# A nanobody against Toxoplasma replication factor C subunit 4

The target is putative replication factor C subunit 4 from Toxoplasma gondii, possibly just one domain of it. Its site is a helical surface mixing hydrophobic and charged side chains.

Target sequence: MRIWISLSLQVCDNPPPEAVRSMLMECLAGKWREAHDIAAELLRRGYTPMDVVLTTRSVLSRFENECKEHILLEYLKYVGLAHMTMSAGLSTPLQLDKMLANLCRVSLVLPA

Starting nanobody: EVQLVESGGGLVQAGGSLRLSCVASGINISDNFMAWYRQPPGNERDWVATIFLDNPSYADSVKGRFTVSRDNAKNTLYLQMNSLEPEDTATYYCWDNQADIWGQGTLVTVSS

A model of the two together, with the target as the first chain:
């Protein structure tokens, strides 16, 4: 039996991992607007920017097969910077936009 | 020493046009990830348009009416705003992601 429901208990308190994964896949494709729209929808549903960043860190831990290591390391750097900034009390949607811009830029500038 | 200075805002009638300028000093913006944001009265700062590597993106609310462009010789980012509506009334800010700086903003008021 294939049932994808056990994480639903965590998803009630956190952004859906699939939505965050989709956001990251749009960043890998360099698609700023699409990534931004996903993040904006999560915020409209009541998740905080910090909630999104923490789930992003969790999803990235499983990204070894989705992109080359040097891109993944840059992603982890920028997500870590966003996490540090938000932990210092600056958990705003603009900080999330900054993170996503850096992720998109990395993917468009660095060789695949 | 690194600055972005917006200009070109003002009062305009609905249906009119304005061109905003963002002059950069202390940095070269030629290949930077840059964006326009706006803050309507009493609201948070919202994304309007982005340009990176001559590839623009637009929020749905302005698509087809606004055009972002960059003049590398003048180190200047532009936002051409056509078919302006009262809902476009806001302070418009220029942002450079790589330098992580904002301008001070230029006020656009669209009267009915």
């Amino acid at each position: 039996m294939r049932i994808w429901i056990s994480l639903s208990l965590q998803v009630c308190d956190n952004p859906p991992p699939e939505a965050v994964r989709s956001m990251l896949m749009e960043c890998l494709a360099g698609k700023w607007r699409e990534a931004h729209d996903i993040a904006a929808e999560l915020l409209r549903r009541g998740y905080t920017p910090m909630d999104v960043v923490l789930t992003t860190r969790s999803v990235l831990s499983r990204f070894e097969n989705e992109c080359k290591e040097h891109i993944l390391l840059e992603y982890l750097k920028y997500v870590g910077l966003a996490h540090m900034t938000m932990s210092a009390g600056l958990s705003t949607p603009l900080q999330l936009d900054k993170m996503l811009a850096n992720l998109c830029r990395v993917s468009l500038v660095l060789p695949a | 020493e690194v600055q972005l200075v917006e200009s070109g805002g003002g009062l305009v009638q609905a249906g009119g046009s304005l061109r905003l300028s963002c002059v950069a000093s202390g940095i070269n913006i030629s290949d930077n990830f840059m964006a326009w944001y706006r803050q309507p009265p009493g609201n948070e700062r919202d994304w309007v348009a982005t340009i990176f590597l001559d590839n623009p993106s637009y929020a749905d609310s302005v698509k087809g009416r606004f055009t972002v462009s960059r003049d590398n010789a003048k180190n200047t980012l532009y936002l051409q705003m056509n078919s302006l509506e009262p809902e476009d009334t806001a302070t418009y800010y220029c942002w450079d992601n790589q330098a992580d700086i904002w301008g001070q903003g230029t006020l656009v008021t669209v009267s009915s």

Every structure and binding outcome here is a computational prediction, not a measurement. Numbering runs sequentially along each chain rather than by an antibody scheme. A script chooses the changes, always in the nanobody, and each candidate is built on and compared with the best design so far, the baseline.

## CDR3 and the face toward target W32

The first candidate changes W to D at position 95, where the CDR3 tryptophan rests against target K98. Predicted affinity decreases sharply, and no reliable pose emerges. Aspartate could pair with lysine, but probably cannot replace the ring's broad surface.

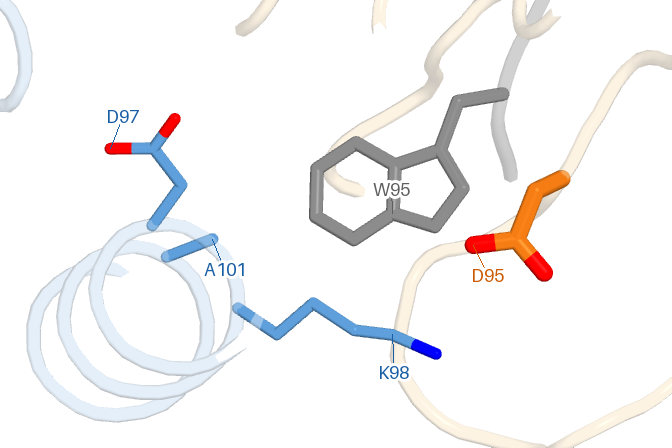
W to D at position 95 near target D97, K98 and A101, with the old side chain gray, the new one orange and target residues blue. In every panel, a dashed line is a polar contact in that particular model; only those that persist from model to model count as bonds in the text.

Next come Q to E at position 98 and D to I at position 100. The glutamine lies against target R105, while the aspartate forms a salt bridge with target K98. The pair is computed to be highly unfavorable. The complex cannot be modelled confidently, and neither change can be blamed alone.

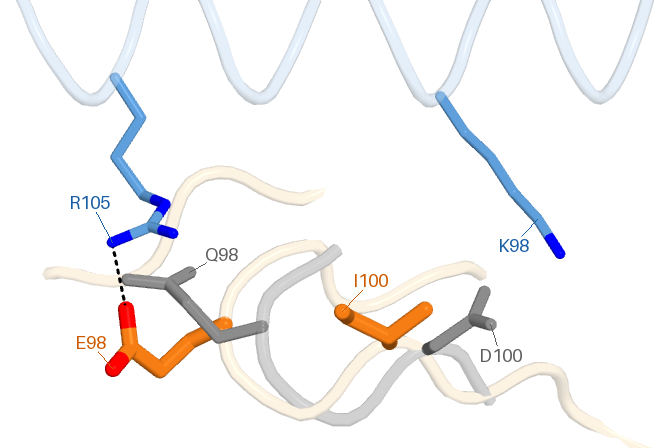
Q to E at position 98 and D to I at position 100, with target K98 and R105.

In CDR1, F to H at position 33 replaces a ring touching target W32 and A101. This is predicted to weaken binding greatly, leaving the pose uncertain. The smaller, more polar histidine likely suits this nonpolar patch poorly.

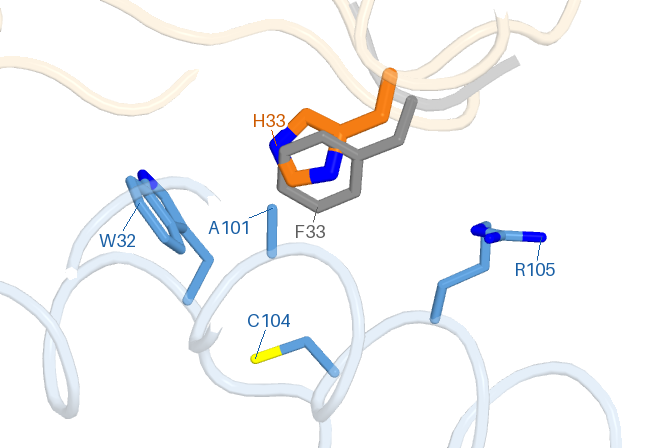
F to H at position 33, with target W32, A101, C104 and R105.

Another candidate combines T to W at position 50 with W to T at position 95. The threonine touches and hydrogen-bonds to target W32, and the tryptophan meets target K98. It underperforms badly in silico, with no dependable pose. Crowding at one position and lost packing at the other are both plausible.

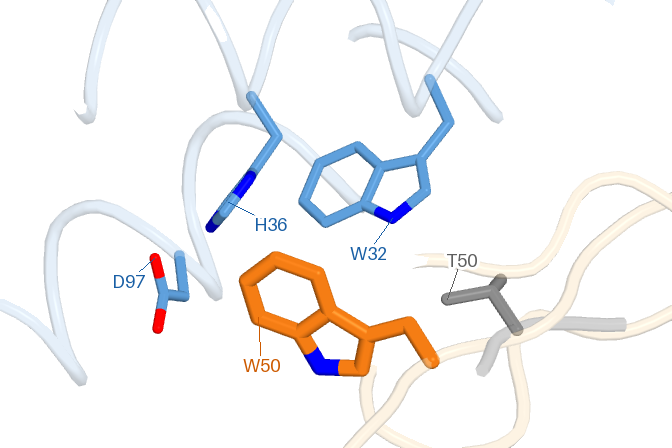
T to W at position 50, with target W32, H36 and D97.

D to N at position 100 alters the salt-bridge partner of target K98 and is expected to hurt. Asparagine still touches the lysine, and binder N97 gains a backbone hydrogen bond to it, but the bridge is gone. With shape nearly conserved, charge is the likely difference.

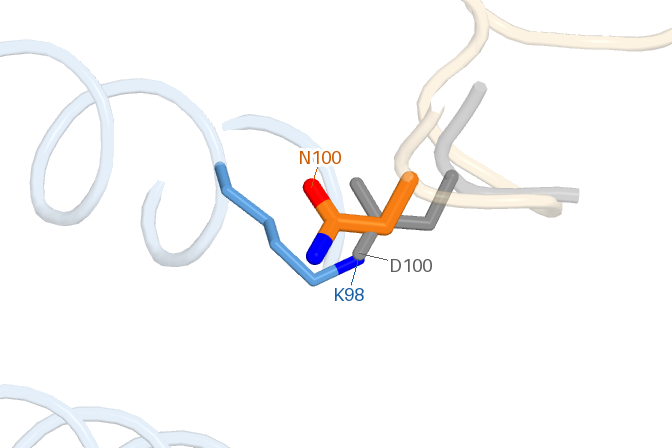
D to N at position 100, with target K98.

T to F at position 50 replaces the hydrogen-bond partner of target W32, this time alone. Predicted affinity decreases steeply, and no convincing pose is found. Both large aromatics tried here lack threonine's hydroxyl and may not fit.

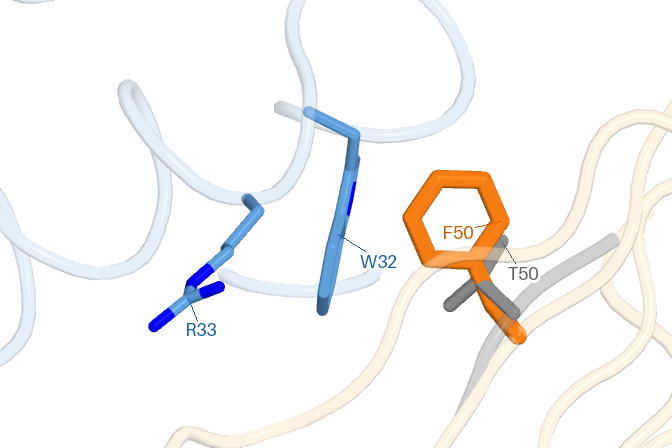
T to F at position 50, with target W32 and R33.

## Along the helix from target K98 to V109

N to L at position 97 arrives with A to Y at position 99. The asparagine touches target A101 and hydrogen-bonds to target R105, while the alanine has no stable contact. Together they are predicted to strengthen binding, and both enter the baseline. Leucine lies against target A101, N102 and R105, whereas tyrosine finds no lasting partner. Added packing may outweigh the lost hydrogen bond, though neither change is tested alone.

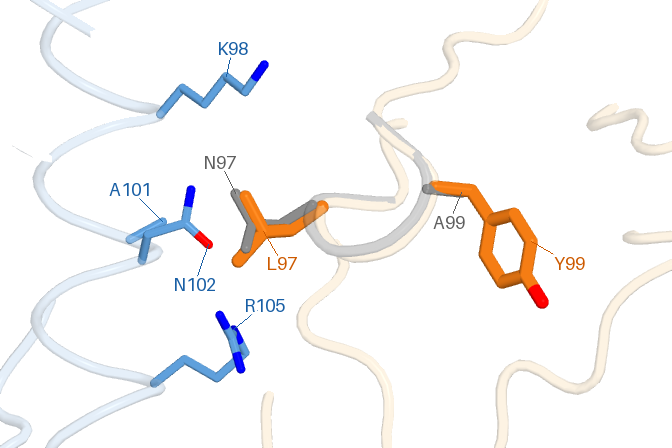
N to L at position 97 and A to Y at position 99, with target K98, A101, N102 and R105.

F to L at position 52 replaces a CDR2 ring lying on target R105 and L108. The candidate underperforms in silico. Leucine keeps those neighbors and adds target C104, so the contacts alone do not explain the decline. A flat ring may fit better.

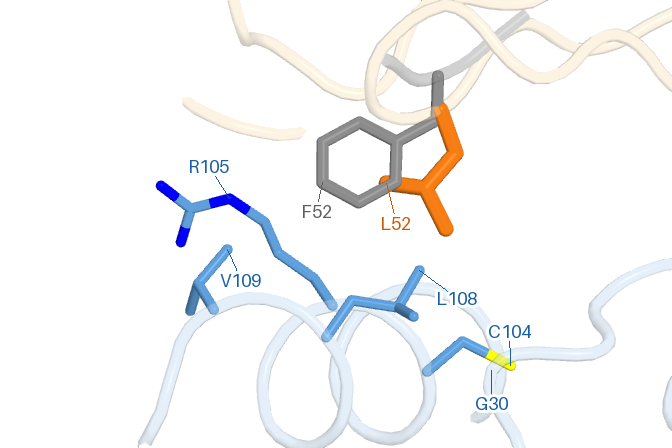
F to L at position 52, with target C104, R105, L108 and V109.

S to D at position 57 is paired with D to L at position 100. The serine grazes target W32 and R33, and the aspartate bridges to target K98. The combination is computed to be unfavorable. Binder D57 gains a salt bridge with target R33 but sits near the like-charged target E34. Binder L100 touches target L94 and K98 without a bridge, and binder T50 loses its hydrogen bond. These losses seem to exceed the gains.

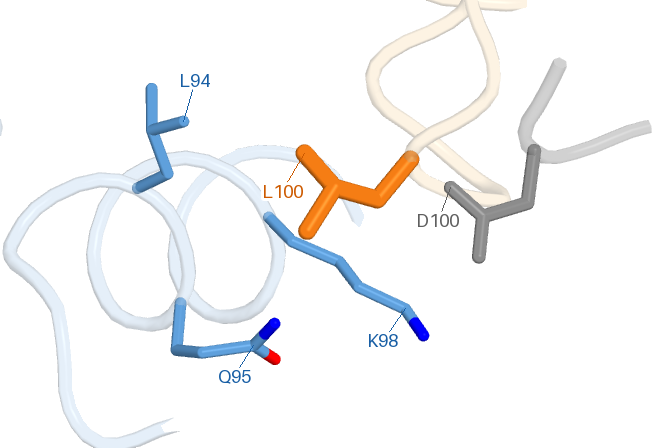
D to L at position 100, with target L94, Q95 and K98.

## The CDR1 and CDR2 edge

N to R at position 55 alters a residue with no consistent target contact. Predicted affinity increases, and the arginine joins the baseline. It only brushes target G30 and L108, too lightly to explain the gain.

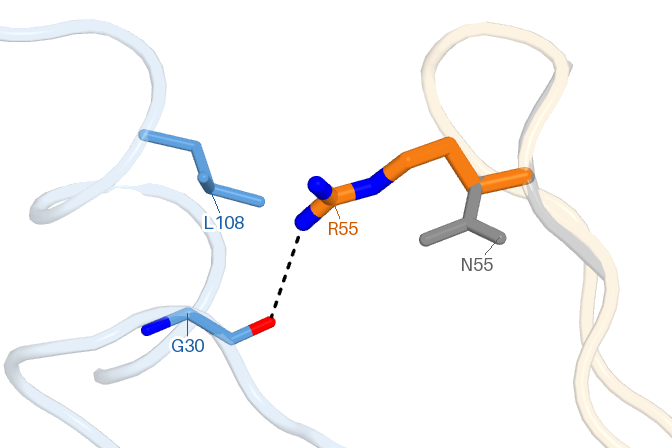
N to R at position 55, with target G30 and L108.

S to E at position 30 also involves a residue without a stable target partner. The change is expected to hurt. Glutamate finds no partner either, so the contacts offer no explanation.

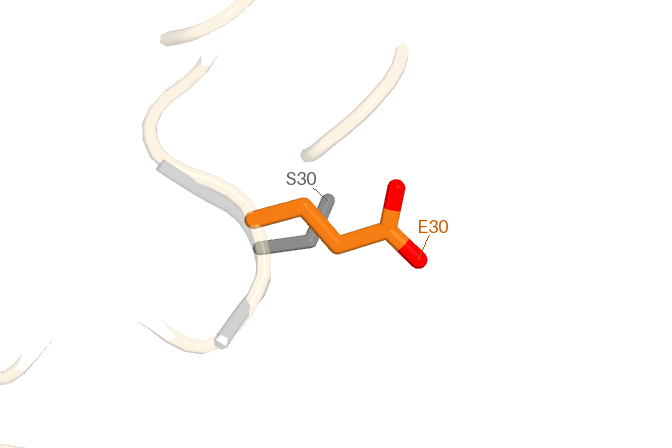
S to E at position 30, with no target residue close enough to draw.

The next candidate has F to M at position 52 and L to F at position 97. The old phenylalanine covers target R105, L108 and V109, and the leucine meets target K98, A101 and N102. Predicted affinity is essentially unchanged, so the baseline stays. Binder M52 touches target W32 and C104, and binder F97 touches target W32, D97, K98 and A101. Binder F33 shifts toward target C104, R105 and L108, while binder T50 loses its hydrogen bond. The repacking appears to be an even trade.

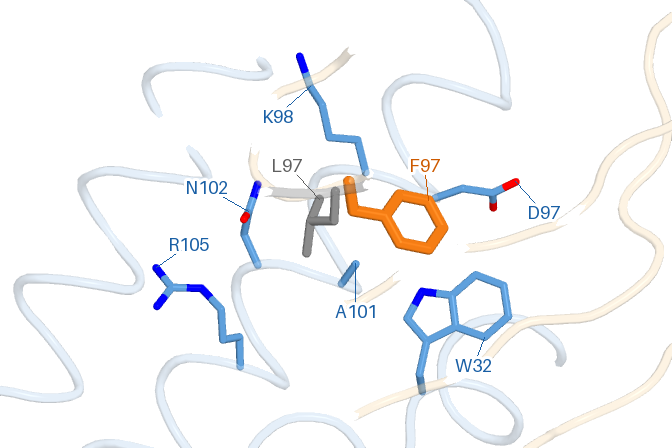
L to F at position 97, with target W32, D97, K98, A101, N102 and R105.

F to I at position 52 comes with L to V at position 53. Both original residues touch target L108, and the phenylalanine also reaches target R105 and V109. The pair is predicted to weaken binding markedly. Isoleucine retains only target L108, and valine loses steady contact. These shorter, branched side chains probably cover too little of the helix.

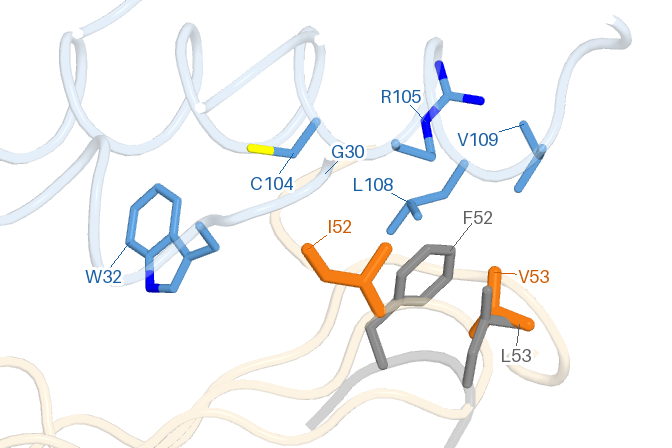
F to I at position 52 and L to V at position 53, with target R105, L108 and V109.

## Around target K98 and the flanking loops

D to L at position 100, now alone, replaces the aspartate paired with target K98. It is computed to be strongly unfavorable. Leucine touches target L94 and K98, and CDR1 gains contacts with target C104 and R105. However, binder W47 leaves target H36, binder T50 loses its hydrogen bond, and binder D60 loses its salt bridge with target R33. The aspartate may help orient the whole nanobody.

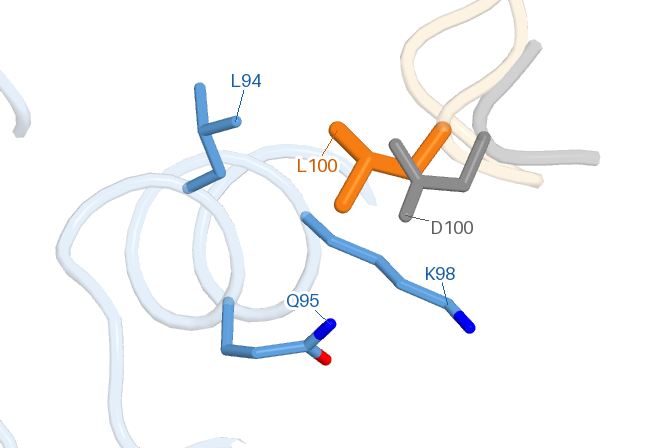
D to L at position 100, with the old binder laid onto the new pose near target L94, Q95 and K98.

W to T at position 95, also alone this time, removes the ring beside target K98. Predicted affinity decreases. Threonine makes no lasting target contact, and although a few contacts appear elsewhere, binder T50 loses its hydrogen bond and binder F52 leaves target V109. As with aspartate here, missing bulk is the likely cause.

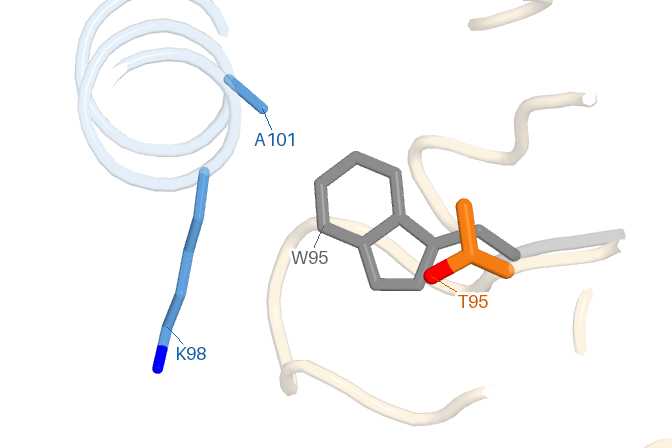
W to T at position 95, with target K98 and A101.

D to Q at position 100 again replaces the partner of target K98. The candidate underperforms severely in silico and yields no trustworthy pose. Every replacement tried here is neutral, which points to the negative charge as the important feature.

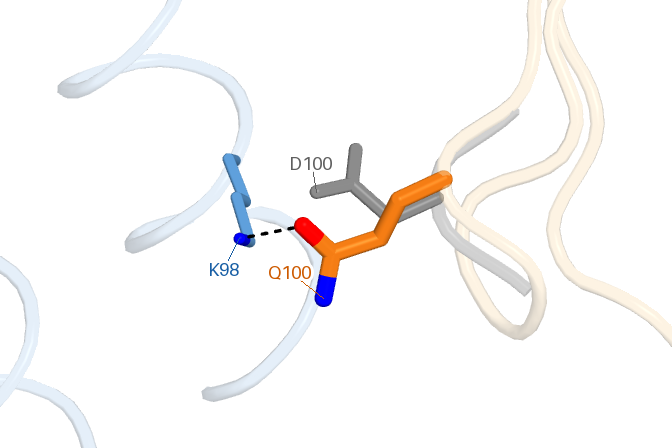
D to Q at position 100, with target K98.

N to D at position 32 alters a CDR1 residue lacking steady target contact. It is expected to help and is carried into the baseline. Aspartate has no steady contact either, leaving the gain unexplained. Given the result at position 30, extra negative charge is no general recipe.

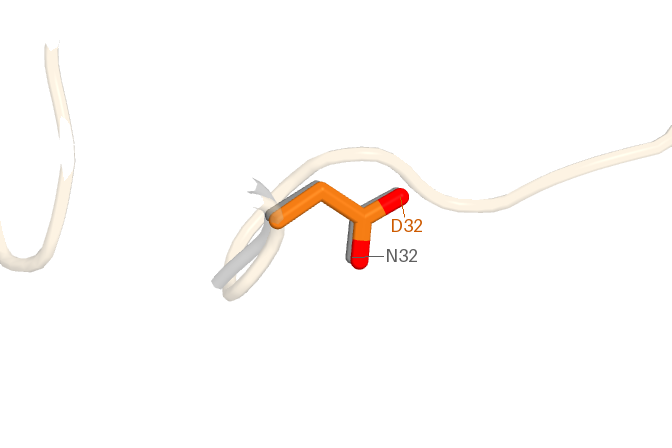
N to D at position 32, with no target residue close enough to draw.

L to F at position 53 accompanies L to I at position 97. The first leucine touches target L108, and the second spans target K98, A101, N102 and R105. The pair is predicted to weaken binding substantially. Phenylalanine merely skims target V109, and isoleucine keeps only target K98 and A101. Binder Q98 gains a hydrogen bond to target R105, but binder R45, T50 and F52 lose contacts. Side-chain shape probably matters at one or both positions.

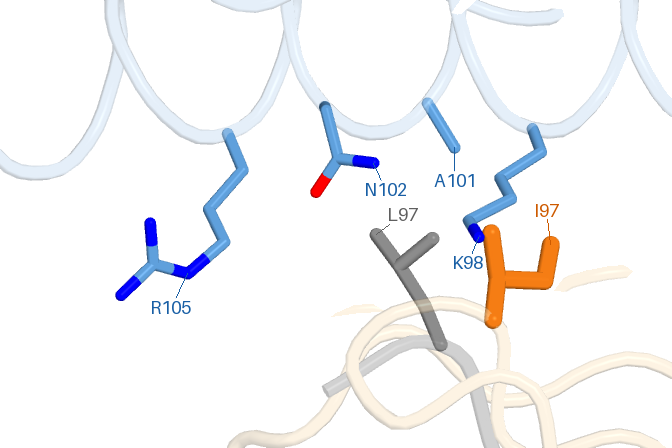
L to I at position 97, with target K98, A101, N102 and R105.

## The interface as a whole

The best design carries N to D at position 32, N to R at position 55, N to L at position 97 and A to Y at position 99. It far outperforms the starting nanobody in silico, and its interface is modelled with confidence.

Final nanobody: EVQLVESGGGLVQAGGSLRLSCVASGINISDDFMAWYRQPPGNERDWVATIFLDRPSYADSVKGRFTVSRDNAKNTLYLQMNSLEPEDTATYYCWDLQYDIWGQGTLVTVSS

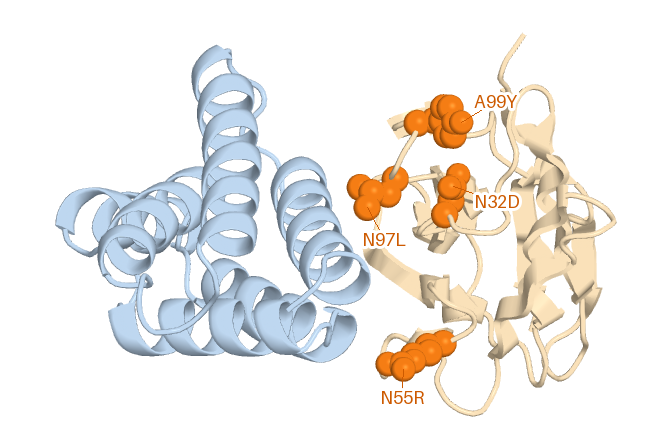
The final complex, with the target pale blue, the binder pale orange and side chains that differ from the start as orange spheres.

The predictions favor a negative charge at binder position 100 and a large aromatic at 95, both against target K98. Around target W32, they favor a nonpolar ring at 33 and a small hydrogen-bonding residue at 50. Along target A101 to V109, they favor hydrophobic coverage from binder F52, L53 and L97, though methionine at 52 with phenylalanine at 97 does about as well. Binder D32, R55 and Y99 belong to the favored design without a clear contact role.

Binder Y37, R45 and W102 against target L94, W47 against target W32, R33 and H36, and D60 paired with target R33 complete the modelled interface but are never varied. The predictions argue against neutralizing position 100, shrinking 95, placing bulky rings at 50, using histidine at 33 or glutamate at 30, and substituting branched aliphatic side chains at 52.